# A nanobody against an archaeal DUF2769 protein

A loop cysteine lay at the heart of this site, offering its backbone as a hydrogen-bonding partner. The target was a DUF2769 domain-containing protein from Archaea, and the binder was a nanobody. All structures and binding effects described here were inferred by computation, not observed in experiments.

Target sequence: MEKFLQIAKSMEGMSKEELAKSLEGKKSMCICGNCPSYDECTKNKEELLFCAIGKSECMITMKGCVCPSCPVTSDMGLTHSYFCTRGSEKQQRGM

Starting binder: QVQLQESGGGLVQAGGSLRLSCAASGSIDNIIGTGWYRQAPGKEREFVAGIASNGGAIYADSVKGRFTISRDNAKNTVYLQMNSLKPEDTAVYYCAVWDYEDDEPYFGEGATPDYWGQGTQVTVSS

A model of the two together, with the target as the first chain:
């Protein structure tokens, strides 16, 4: 089974507390804050981990994407990008 | 087109410091990030550090805490301050640029740079 599908299945089996702890761990690896598209709105809302959580609440003007360079990409087996404007990996896969 | 000119390489003893410079010219308005790669003899070119146009910096684990990337927007120049140098840092250091492409530009280690400099030799003796 593909790595992302294994991880998504594992996360579906987590309690809310387990999922929150897992997501906090992934936020520590997240480099969205160093992306050329990370703006004042996203910084003020402290948004991170769009790949797992979903697209930003902000009106982002895209100036490039750092997600292929992010440790979370390899950790979760992500195959999509531009999550902050397009939605999470699950959403982009139609899951 | 973007032209990149590296400078600041040389010979230094272990524990020493060097500062590399990369000056960009040409069609620079569309640069979304600038960074450094290095290539030691017999090895593949590897990412060292990158800095986004808005100042966000990312580093390879092997240099984190020892190297600092910075930029001077007025001079269109990116610097790599290399401290606590080790013999394993010996390599040709290449400046690289990620440029705004059509509709999906990427920045950082996971993306292929669009432009490269000629390289500058850094040699760290024991």

Numbering runs sequentially along each chain, without an antibody scheme. At the start, the binder's CDR3 lay along target C65, while its CDR2 met the region around target P36. Each candidate was built on, and compared with, the best design so far, called the parent.

## P105V + E109D

With P105V + E109D, the binder's engagement with the target was predicted to be impaired. In the parent's CDR3, P105 had rested on target G64 and hydrogen-bonded through its backbone to C65 and Y82, while the backbone of E109 bonded to target S69. The candidate had no reliable pose, and neither replacement could be singled out.

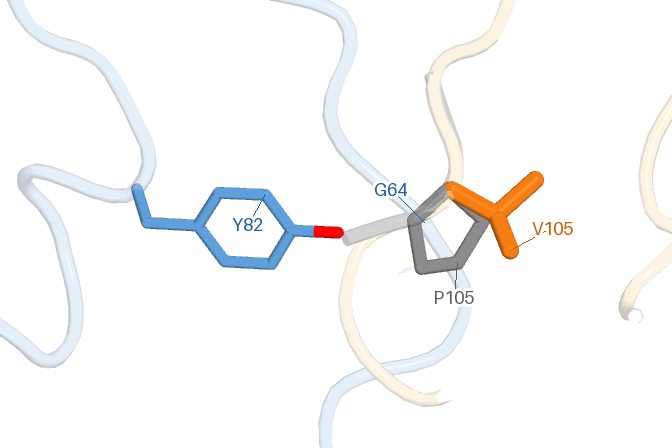
P105V near target G64 and Y82, with the old side chain gray, the new one orange and target residues blue. Only one of the repeated predictions is pictured each time, with dashes for its possible hydrogen bonds; only those that persist from model to model count as bonds in the text.

## G56D + G110S

Variant G56D + G110S showed a computed loss in affinity. G56 in CDR2 had only grazed target N34, and the backbone of G110 in CDR3 had bonded to target S69. Either new polar side chain may have been awkward to accommodate, but no dependable pose emerged to tell.

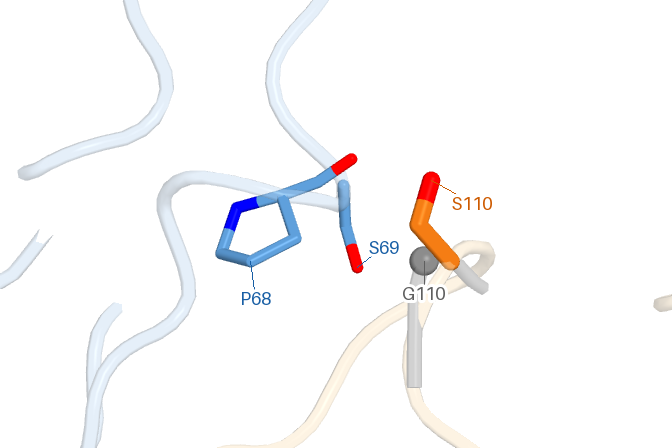
G110S laid onto the parent's pose, beside target P68 and S69.

## I58P + E104K

Following I58P + E104K, the binder was expected to bind more weakly. I58 in CDR2 had brushed target I31, N34, V66 and S69. E104 in CDR3 had leaned on target Y82 and formed a salt bridge with R86. The pose became uncertain. Lysine might have repelled that arginine, or proline distorted the backbone.

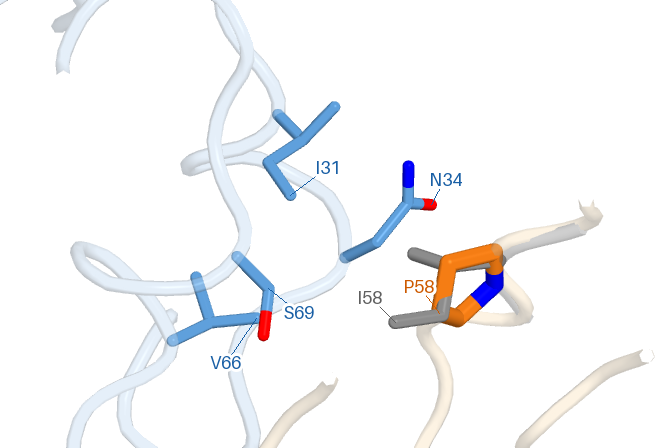
I58P laid onto the parent's pose, near target I31, N34, V66 and S69.

## E109P

The binder was altered by E109P, and its modelled grip tightened. Glutamate had contributed a backbone hydrogen bond to target S69, whereas proline packed against that helical residue. The ring may also have stiffened CDR3 in a useful shape. This candidate became the parent.

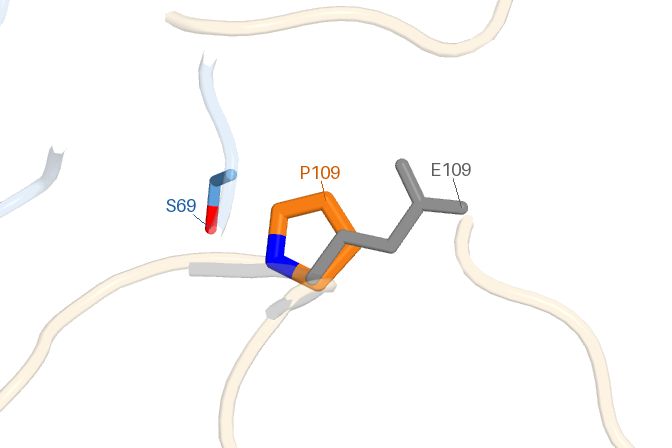
E109P beside target S69.

## P105G

Taking on P105G was predicted to enhance engagement. Glycine gave up proline's contact with target G64 but kept the backbone bonds to C65 and Y82, and binder Y100 now settled against G64. Removing the ring plausibly let the loop seat more comfortably. The replacement was carried forward.

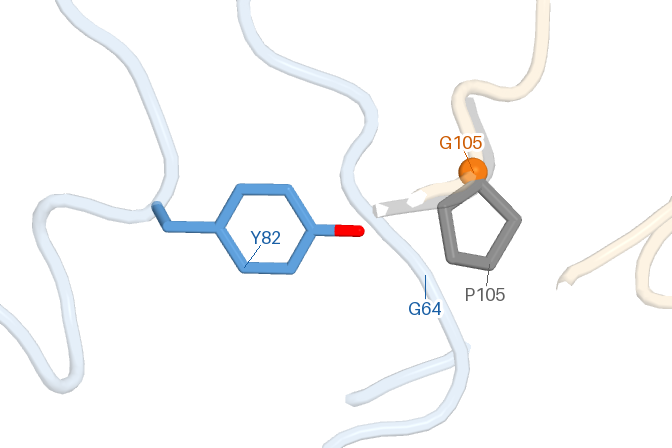
P105G near target G64 and Y82.

## G56F + Y100F

Variant G56F + Y100F gave a predicted gain in affinity. Where glycine had hardly reached the target, F56 covered its I31 and N34. In CDR3, F100 kept tyrosine's contacts with target K63 and G64 and added M62.

Binder N54 traded hydrogen bonds to the backbone of target P36 and Y38 for one to N34, and binder I32 left P36. Added nonpolar contact probably helped, though the credit could not be divided. Both replacements were kept.

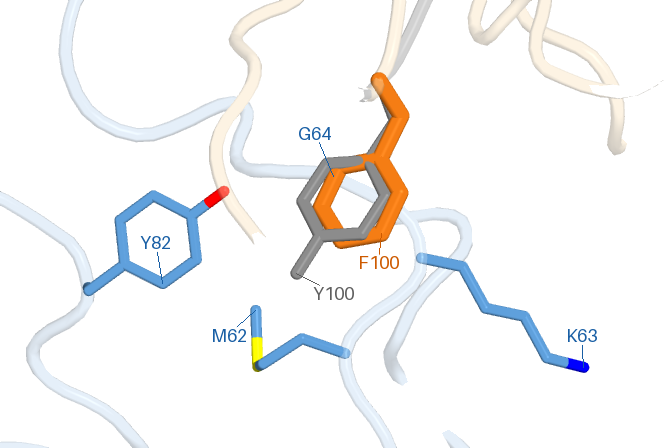
Y100F among target M62, K63, G64 and Y82.

## D99N

Following D99N, the binder was computed to bind about as strongly as before. Neither aspartate nor asparagine at this CDR3 position touched the target consistently, so the charge seemed to matter little. The parent retained D99.

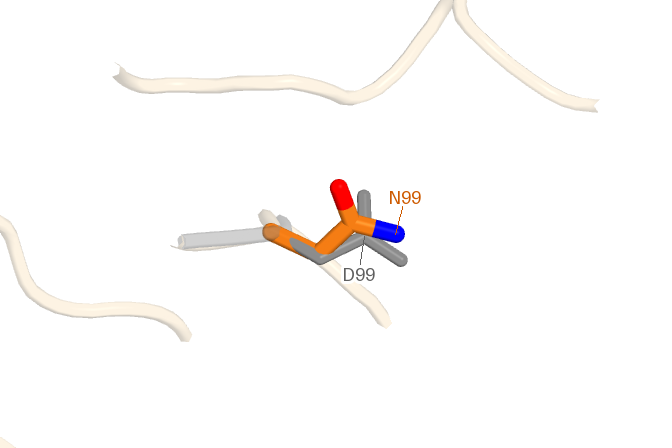
D99N, with no target residue close enough to be drawn.

## F56N

F56N loosened the predicted grip considerably. Asparagine still touched target N34 and bonded to the backbone of G33 and C35, but lost I31. Binder N54 returned to its earlier partners and A57 bonded to target N34, while binder F107 lost target V66. The new hydrogen bonds apparently could not make up for lost hydrophobic packing, perhaps because polar groups must shed water to form them.

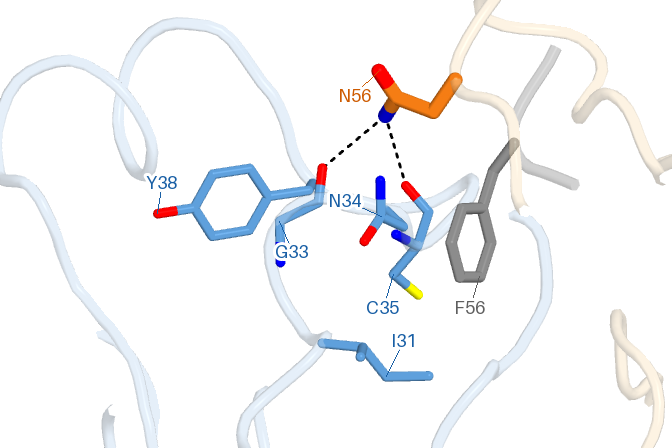
F56N near target I31, G33, N34, C35 and Y38.

## F56L

With F56L, engagement was likely to be severely impaired. The parent's ring had lain across target I31 and N34, but leucine yielded no trustworthy pose. Hydrophobicity alone seemed insufficient, suggesting that phenylalanine's broad, flat face mattered.

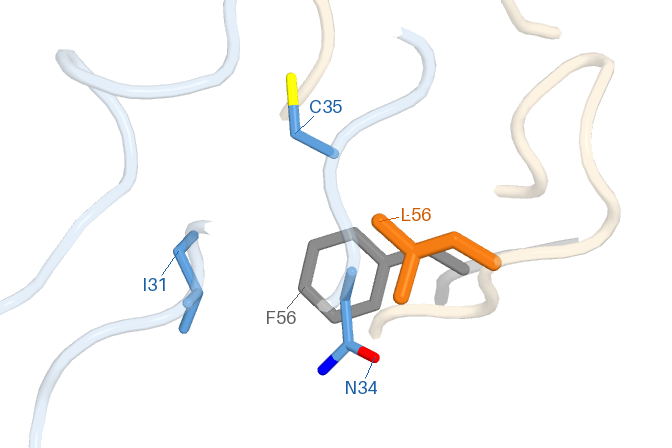
F56L near target I31, N34 and C35.

## F100Y + G108D

Variant F100Y + G108D showed a large computed loss in affinity. F100 had covered target M62, K63 and G64, and G108 in CDR3 had skimmed target S69. No convincing pose remained. Earlier parents had tolerated Y100, which cast suspicion on the aspartate without isolating it.

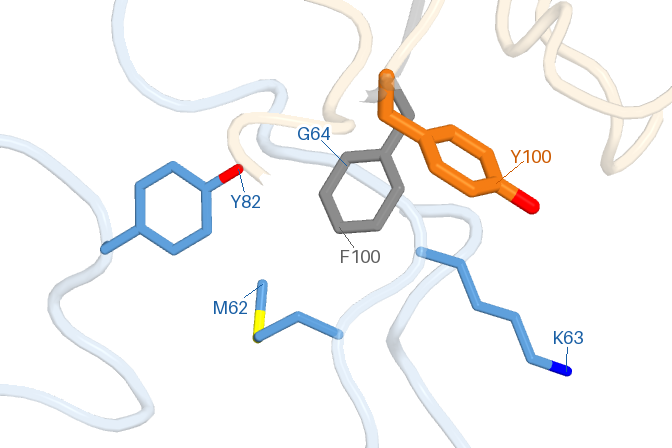
F100Y laid onto the parent's pose, near target M62, K63, G64 and Y82.

## E104G + P109G

Following E104G + P109G, binding was predicted to be far weaker, and the pose was unresolved. The replacements removed both the carboxylate paired with target R86 and the ring resting on target S69. The glycines may also have left CDR3 too flexible.

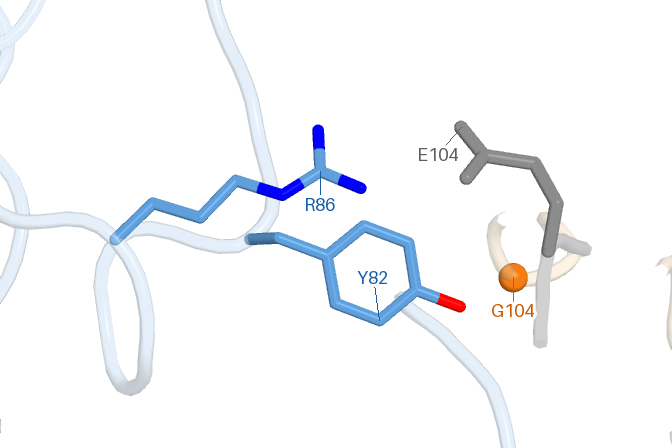
E104G near target Y82 and R86.

## G105L

The binder was altered by G105L, and its modelled grip slackened sharply. Glycine's backbone had bonded to target C65 and Y82, whereas leucine gave no credible pose. This position seemed short of room: compact proline had fitted, glycine had done better, and branched valine had appeared in a losing pair.

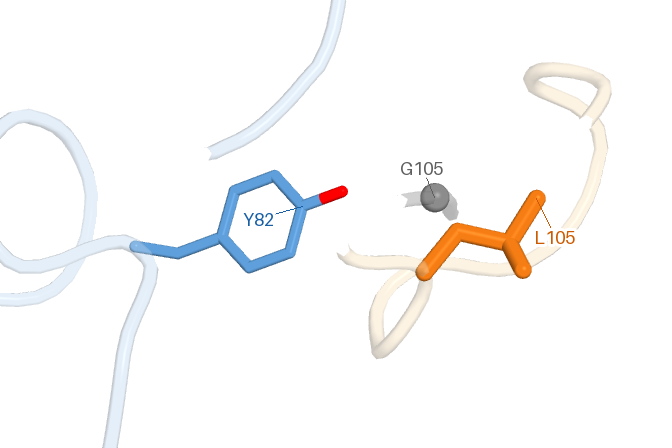
G105L beside target Y82.

## D103G + G110A

With D103G + G110A, engagement was expected to improve. In CDR3, D103 had just grazed target Y82, and glycine lightly touched both Y82 and R86. A110 kept the backbone bond to target S69 and added packing on P68 and S69, although binder F107 lost its bond to S69. The methyl group may have filled a small gap, but its effect was not separated from that of D103G. Both passed into the parent.

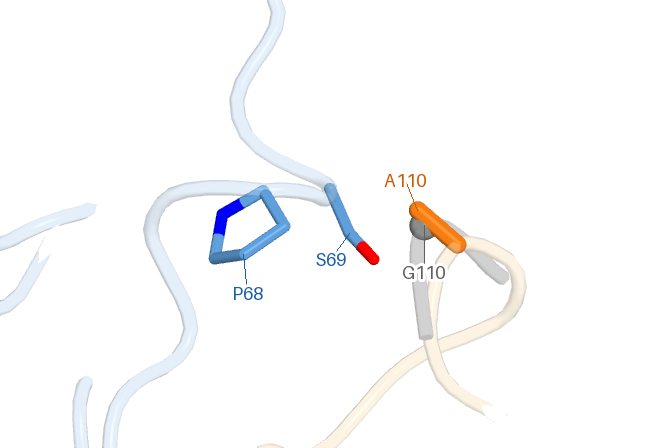
G110A beside target P68 and S69.

## N54R + F107Y

Variant N54R + F107Y suffered a steep predicted loss in affinity. In CDR2, N54 had packed on target P36 and bonded to the backbone of N34 and C35. Arginine touched all of these and extended the bonding to P36 and Y38. Y107 preserved phenylalanine's contacts with target C65 and V66 and added S69.

Binder F56 and F100 gained target P71 and Y82, respectively, but binder A52 lost target P36, and A110 lost P68 and its bond to S69. These mixed changes did not explain so large a drop.

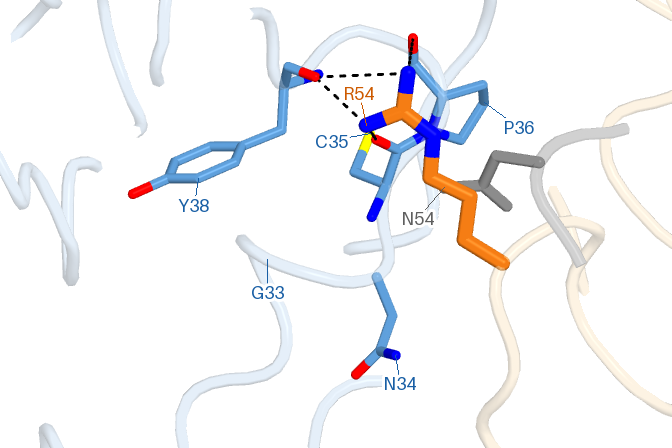
N54R near target G33, N34, C35, P36 and Y38.

## I58L + A111T

Following I58L + A111T, the binder was predicted to bind more strongly. Position 58 had no persistent target contact before or after. In CDR3, threonine reached target P68, which alanine had not. That packing was a plausible cause, though leucine may have helped indirectly. Both were carried forward.

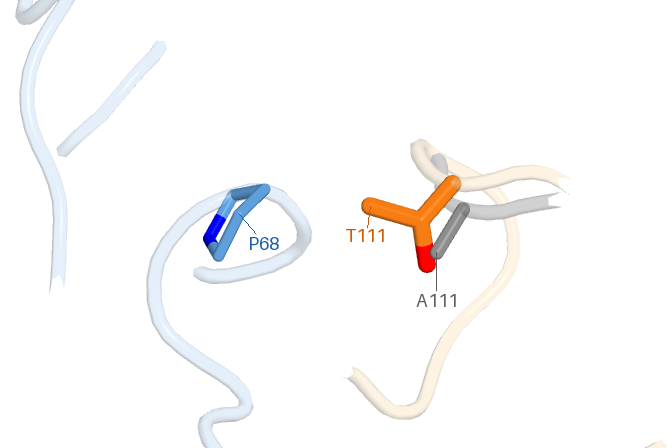
A111T beside target P68.

## Y106R

Y106R greatly loosened the computed grip. This CDR3 tyrosine had nestled among target C65, P68, S81 and Y82 and hydrogen-bonded to S81. Arginine left no well-defined pose, probably because a flexible, charged side chain could not substitute for the ring. The parent kept Y106.

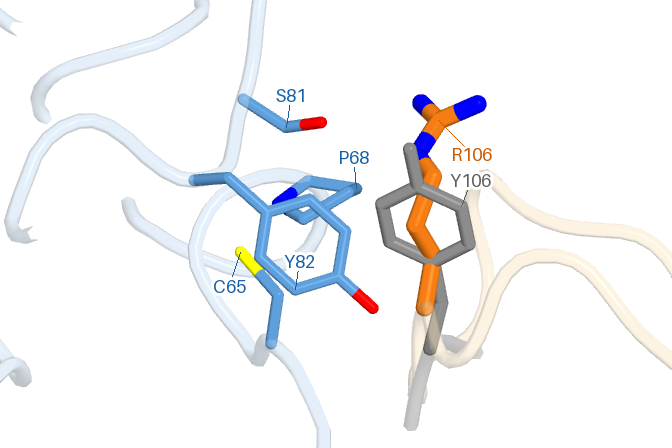
Y106R among target C65, P68, S81 and Y82.

## The resulting design

The best design overall carried G56F + I58L + Y100F + D103G + P105G + E109P + G110A + A111T. It was predicted to bind far better than the starting nanobody, with a confidently modelled interface.

Final binder: QVQLQESGGGLVQAGGSLRLSCAASGSIDNIIGTGWYRQAPGKEREFVAGIASNGFALYADSVKGRFTISRDNAKNTVYLQMNSLKPEDTAVYYCAVWDFEDGEGYFGPATTPDYWGQGTQVTVSS

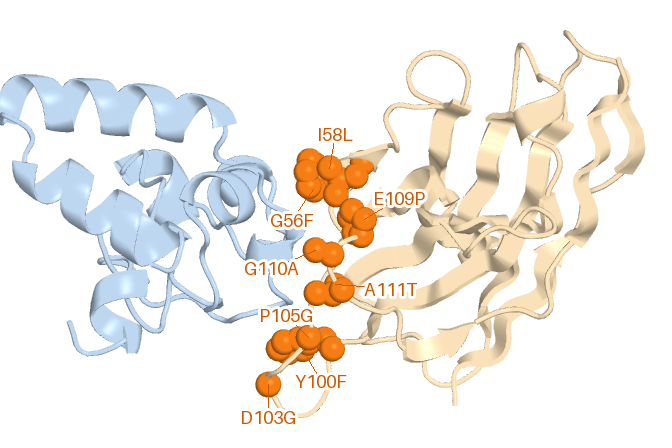
The whole final complex, with the target pale blue, the binder pale orange and side chains that differ from the start as orange spheres.

## What this target wants

The predictions favored a CDR3 that bonded backbone to backbone with target C65, through G105 and F107. Binder position 105 did best as glycine, and 106 as a tyrosine reaching target S81. Around this core, the favored design placed F100 on target M62 to G64, F107 on V66, and acidic E104 opposite R86. Compact P109, A110 and T111 covered target P68 and S69. In CDR2, it set aromatic F56 on target I31 and N34, with A52 and N54 against P36.

The clearest things to avoid were leucine or asparagine at binder position 56, leucine at 105 and arginine at 106. Removing the acid at 104, adding one at 108, and introducing R54 or Y107 were disfavored only in pairs, so those cautions were less certain. Overall, the predictions rewarded close-fitting side chains around preserved backbone bonds, and extra hydrogen bonds alone did not ensure an improvement.